# Variants of a minibinder against glutaredoxin

The target was glutaredoxin: MDVMDRIRQQVEENPVVIFMKGTPQFPMCGFSSRAAEALKRCEREFAYVNVLADQEVFQNLPRFADWPTFPQVYIDGELVGGCDITLELFENGELKKMVDEAHTRRAS

The starting binder was: QSHSKFPRIDRILFTLVKLLKEGAIPLPKGENFELFLEYMEKYKKSGDDEDLYEANRYALKVFDDDFEELVQRTADRVLRQ

The two are predicted to dock like this:
């Protein structure tokens, strides 16, 4: 399975996933740290991929998303944005709504 | 399958190059930054998206906090236009 198919599978199988430098517990970049914190504050589980531990994802995710940097936050299979956009959605309450709705749609 | 709601990488990266030429930050040092610029020039001449993604790959390897911040702000600026 090529890297583009692997990325697509990760974003489709998880209601929320962040691709970031490091992990939510041990972020390696301030931009990644802030985006992960916003997701933590939505008080729902989310998946993460540490791109520093997966060089194929690190090098090819910008191609998948047409977005040049990290973090990248996906909700319900769609790119929401990087750090700044995710924080804006958190501050206006929209991130929480999107996260809750994604979990509701995925509940069986 | 319609237009992405996010700007294309080429718009973001060319805006980044413009800001670098205008002196927005001191230029990063090192081979990765030089290769980023080289592949941007190759893309400009070739129109081959593979050169653009190669430029982006080298940009992601630049160890410079000012440069990384400029990339984040440039992406946001292009999106808000």

Every structure and binding outcome here was predicted by computation, and none was measured.

## The binder's N-terminal edge

Round 1 changed binder proline 7 to lysine and arginine 73 to lysine. Pro7 had grazed target Asp66, and Arg73 had no steady partner. The replacements left predicted affinity about the same, so the parent sequence stood. The lysines only brushed target Asp66 and Asp84, probably too lightly for their charges to matter.

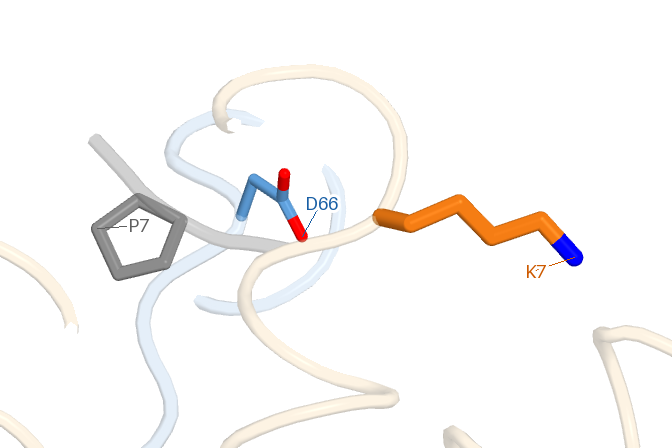
Proline 7 to lysine near target Asp66, with the old side chain overlaid in gray, the new one orange and the target blue. In every panel, a dashed line is a polar contact in that particular model; a bond that most other predictions lack is treated as absent in the text.

Round 2 changed binder phenylalanine 6, a loop residue without a regular contact, to tryptophan. In predicted binding it roughly tied with the parent sequence, which stayed. Trp6 lay against target Trp67, Leu79 and Val80, but binder Arg8 and Ile9 lost contacts, perhaps cancelling the gain.

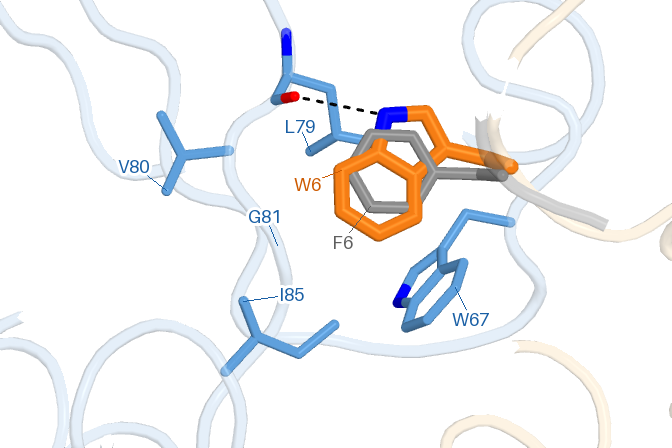
Phenylalanine 6 to tryptophan, with target Trp67, Leu79 and Val80.

## Binder helices 3 and 4

Round 3 changed binder arginine 57 to tyrosine and valine 71 to phenylalanine. They had rested on target Gln59 and Thr69, respectively. With both replacements, the binder was predicted to bind far more tightly, and it became the parent sequence. Tyr57 hydrogen-bonded to target Gln55 and covered Phe58 and Gln59, while Phe71 spanned target Pro68 and Thr69. Both rings plausibly buried more nonpolar surface, though this round could not apportion the credit.

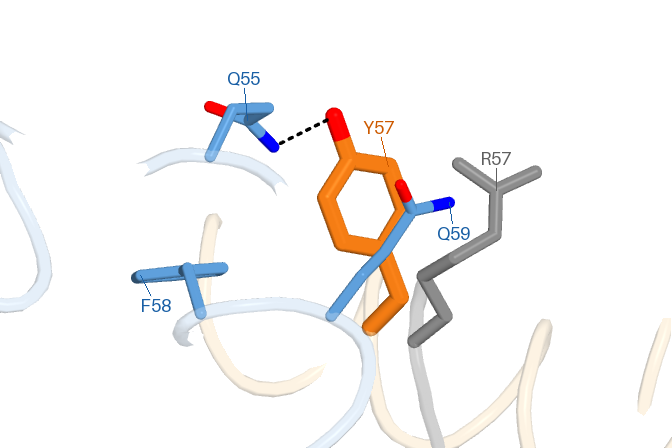
Arginine 57 to tyrosine, with target Gln55, Phe58 and Gln59.

Round 4 changed binder glutamine 72 to tyrosine. Gln72 had touched target Phe31 and Thr69 and hydrogen-bonded to the Phe70 backbone. The replacement sharply decreased predicted affinity and was dropped. Tyr72 met only target Asp84, suggesting that the ring could not fit where the slender amide had bonded.

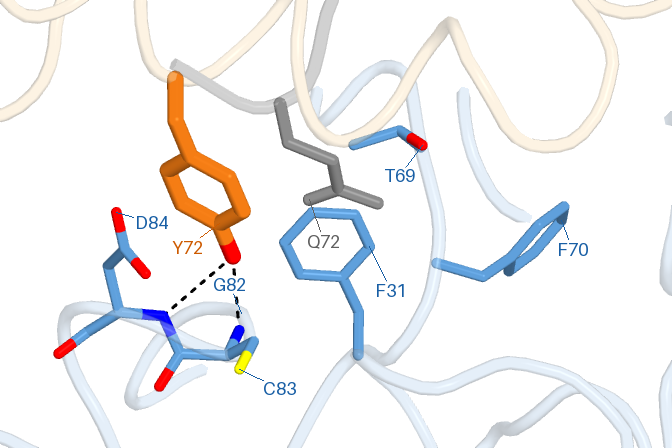
Glutamine 72 to tyrosine, with target Phe31, Thr69, Phe70 and Asp84.

Round 5 changed binder aspartate 76, which sat against target Asp84 despite their like charges, to asparagine. Predicted binding strongly favored the parent sequence. Asn76 held no lasting contact, so lost packing may have outweighed any relief from repulsion.

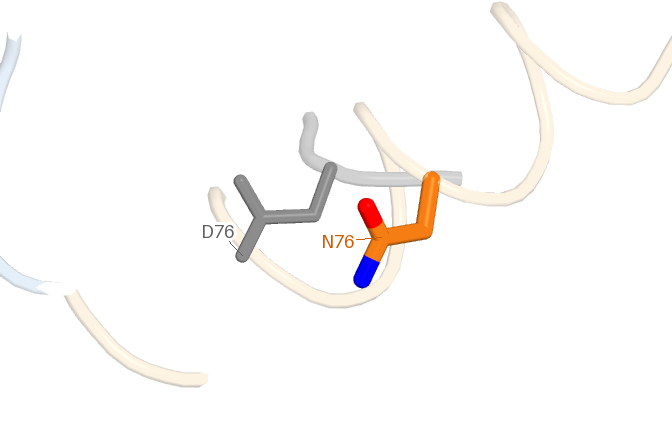
Aspartate 76 to asparagine, overlaid, with no target residue near enough to draw.

Round 6 changed binder glutamate 50 to phenylalanine and leucine 60 to isoleucine. Glu50 had formed a salt bridge with target Arg63, and Leu60 had nestled against target Phe58 and Phe70. So altered, the binder was predicted to bind far more loosely and was discarded. It could not be placed reliably on the target; the lost charge pair or isoleucine's branching could have been responsible.

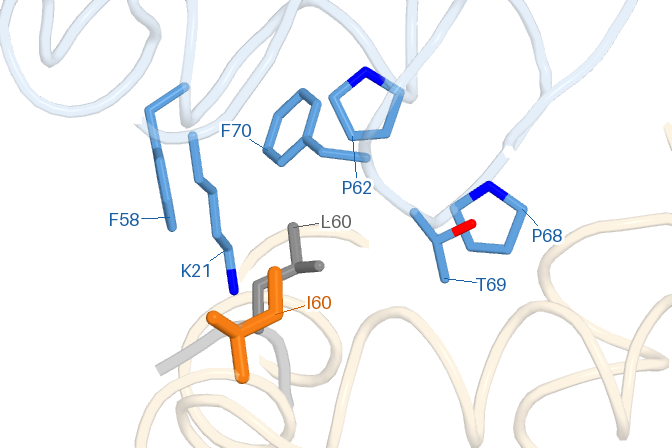
Leucine 60 to isoleucine, laid onto the parent's pose beside target Phe58 and Phe70.

Round 7 changed binder glutamate 69, which skimmed target Phe31, to tyrosine. This greatly lowered predicted affinity and was not kept. Tyr69 touched the same ring just as lightly, so the contacts did not explain the loss.

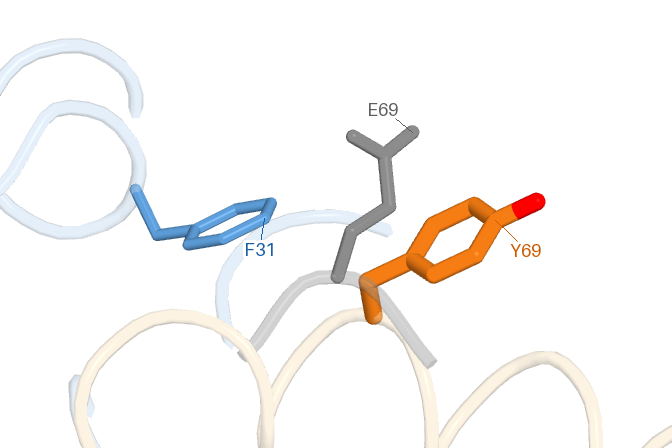
Glutamate 69 to tyrosine, with target Phe31.

## Around target Pro68 and Thr69

Round 8 changed binder isoleucine 12, which leaned on target Pro68 from helix 1, to threonine. The variant held a large predicted advantage and became the parent sequence. Thr12 kept that contact, while binder Arg8 gained target Trp67 and binder Ala75 gained Pro68. The smaller side chain may have let its neighbors settle closer.

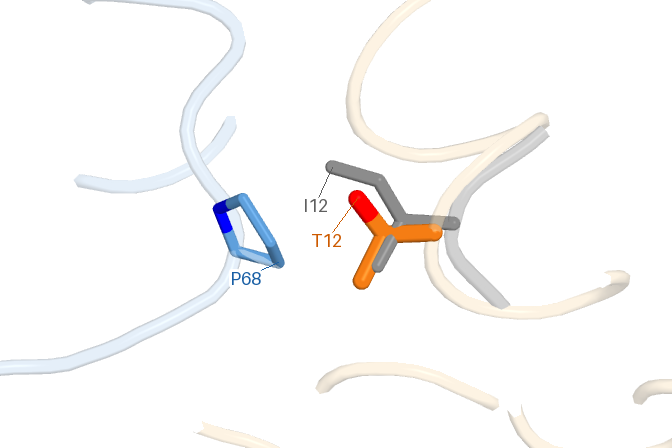
Isoleucine 12 to threonine, with target Pro68.

Round 9 changed binder phenylalanine 71, seated on target Pro68 and Thr69, to tryptophan. With it, modelled binding was looser, and Phe71 stayed. Trp71 reached the same two residues, so its extra bulk apparently added nothing useful.

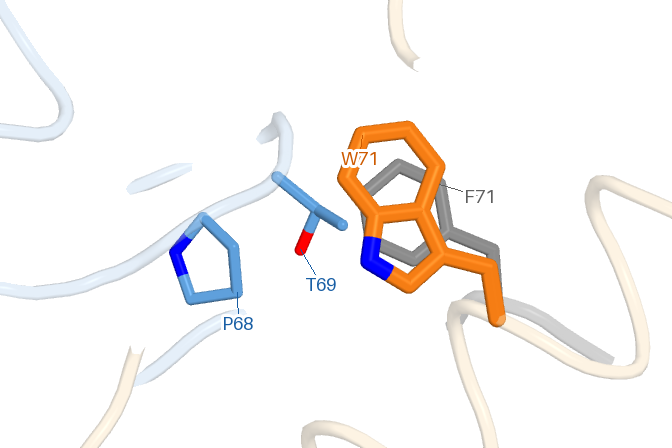
Phenylalanine 71 to tryptophan, with target Pro68 and Thr69.

Round 10 changed the same phenylalanine 71 to serine. Predicted affinity fell steeply, and the parent sequence stood. Ser71 hydrogen-bonded to target Thr69 but left Pro68, and despite gains elsewhere, binder Gln72 lost its bond to target Phe70. A small polar group seemed a poor substitute for a ring covering proline.

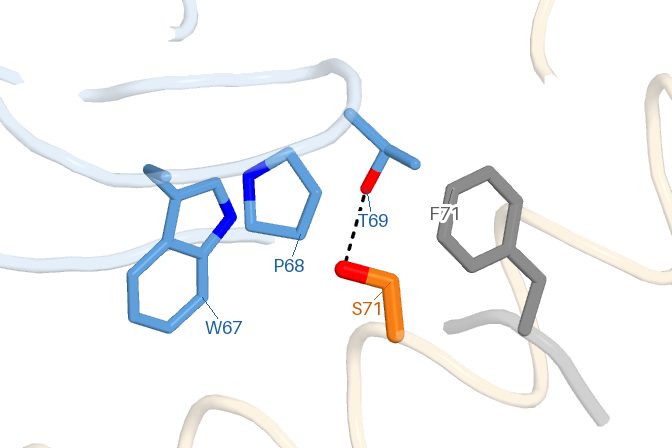
Phenylalanine 71 to serine, with target Trp67, Pro68 and Thr69.

## The target's flanking helices

Round 11 changed binder tyrosine 53 to methionine and aspartate 76 to threonine. Tyr53 had lain on target Arg63, and Asp76 by now hydrogen-bonded to the backbone of target Asp84. Predicted binding favored the variant, which became the parent sequence. Met53 retained the Arg63 contact, while Thr76 hydrogen-bonded to target Asp84 and touched Ile85. Unlike asparagine, threonine shed the charge while keeping contact, which may have helped, although Met53 could also have contributed.

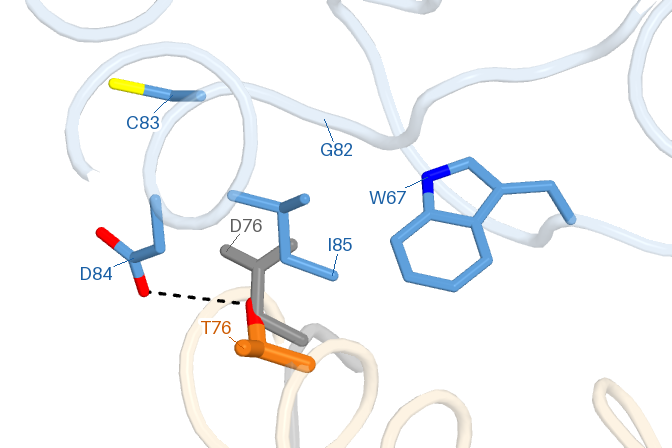
Aspartate 76 to threonine, with target Asp84 and Ile85.

Round 12 changed binder lysine 61, which lay against target Phe58, to leucine. The resulting binder was predicted to hold far more loosely and was set aside. Leu61 still met that ring, but binder Thr76 lost target Asp84 and binder Gln72 packed less against target Thr69, hinting at a shift across the interface.

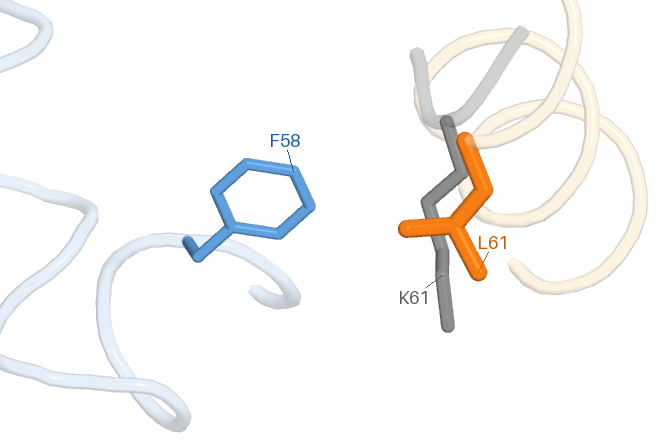
Lysine 61 to leucine, with target Phe58.

## Along the target loop from Asp66 to Phe70

Round 13 changed binder proline 7 to lysine and aspartate 64 to glycine. Pro7 had brushed target Asp66, and Asp64 had no consistent partner. The pair decreased predicted affinity and was dropped. Lys7 made a backbone hydrogen bond to target Asp66 and Gly64 grazed target Lys21, but binder Gln72 lost its bond to target Phe70. Since Lys7 had appeared in an earlier tie, a loop loosened by glycine was the likelier, though unproven, cause.

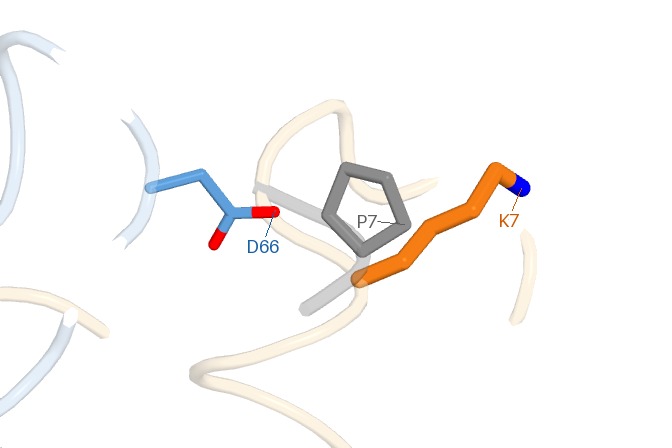
Proline 7 to lysine, with target Asp66.

Round 14 changed binder methionine 53 to phenylalanine and leucine 60 to methionine. The former had touched target Arg63, the latter target Phe58 and Phe70. The parent sequence kept a wide predicted advantage. Both positions retained their partners and Met60 added target Pro62, but binder Gln72 lost target Thr69. Either replacement might have nudged helix 4 out of place.

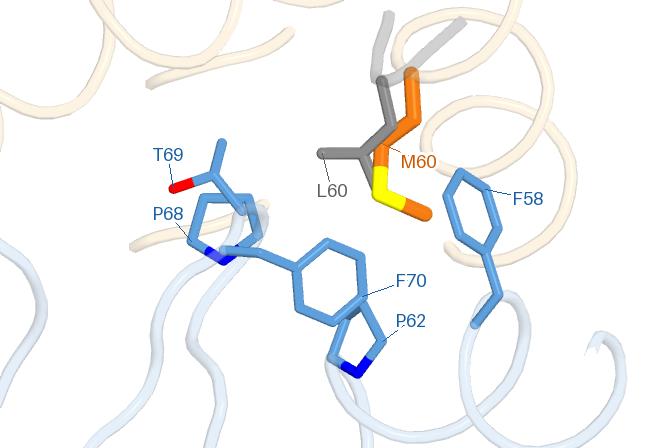
Leucine 60 to methionine, with target Phe58, Pro62 and Phe70.

Round 15 changed binder asparagine 56 to methionine and glutamate 69 to valine. Asn56 had pressed on target Pro68 and hydrogen-bonded to its backbone, while Glu69 had scarcely reached target Phe31. With this pair, predicted binding was far looser, and neither was kept. No dependable complex emerged. Methionine's side chain could not supply that hydrogen bond, but replacing Glu69 alone had also been costly, so either could have mattered.

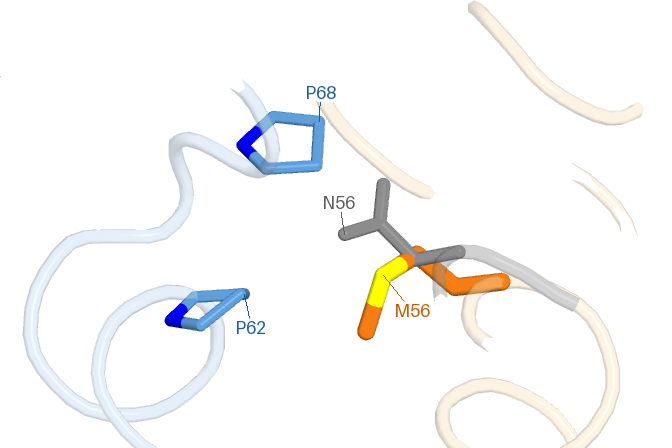
Asparagine 56 to methionine, laid onto the parent's pose beside target Pro62 and Pro68.

Round 16 changed binder arginine 8 to histidine and phenylalanine 63 to glutamate. Arg8 had hydrogen-bonded to the backbone of target Ala65 and Asp66, while Phe63 had no stable contact. The replacements increased predicted affinity and were carried forward. His8 kept the bonds to target Asp66 and lay against Trp67 and Pro68, whereas Glu63 found no partner. The compact ring may have suited this loop, though its effect was not isolated and some contacts elsewhere were lost.

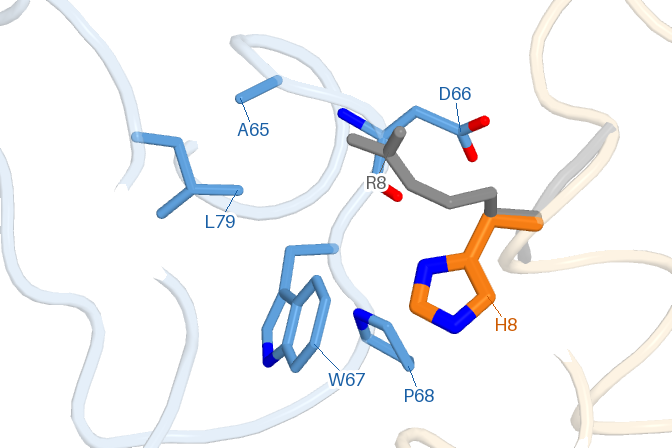
Arginine 8 to histidine, with target Asp66, Trp67 and Pro68.

## The whole interface

The best design, predicted to bind far better than the start, was: QSHSKFPHIDRTLFTLVKLLKEGAIPLPKGENFELFLEYMEKYKKSGDDEDLMEANYYALKVEDDDFEELFQRTATRVLRQ

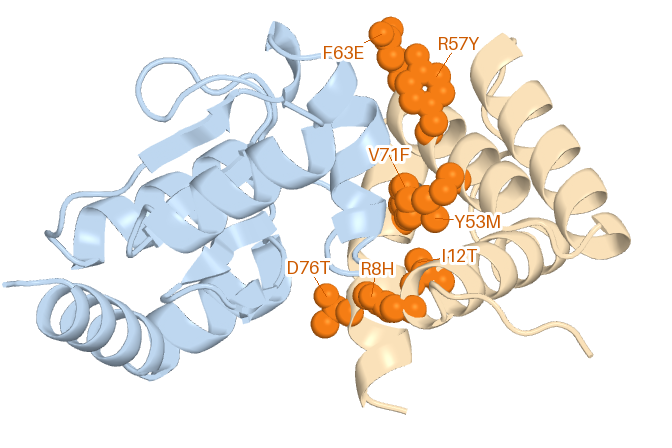
The final complex, with the target pale blue, the binder pale orange and side chains that differ from the start as orange spheres.

The predictions favored a binder that closely covered the target loop from Asp66 to Phe70. On the binder, that meant small Thr12, nonpolar Ile9 and a ring at 71, where phenylalanine outdid both tryptophan and serine. It also meant backbone-binding polar groups at His8, Asn56 and especially Gln72. Alongside, binder Tyr57, Leu60 and Lys61 covered target Phe58, binder Glu50 and Met53 met target Arg63, and binder Thr76 offered target Asp84 a neutral hydrogen-bonding partner.

The predictions disfavored tyrosine at binder position 69 or 72, asparagine at 76 and leucine at 61, as well as the paired replacements that removed Asn56, Leu60 or Asp64. Added bulk or hydrophobicity was not enough, and variants that lost the bond from binder Gln72 to the backbone of target Phe70 consistently fared worse.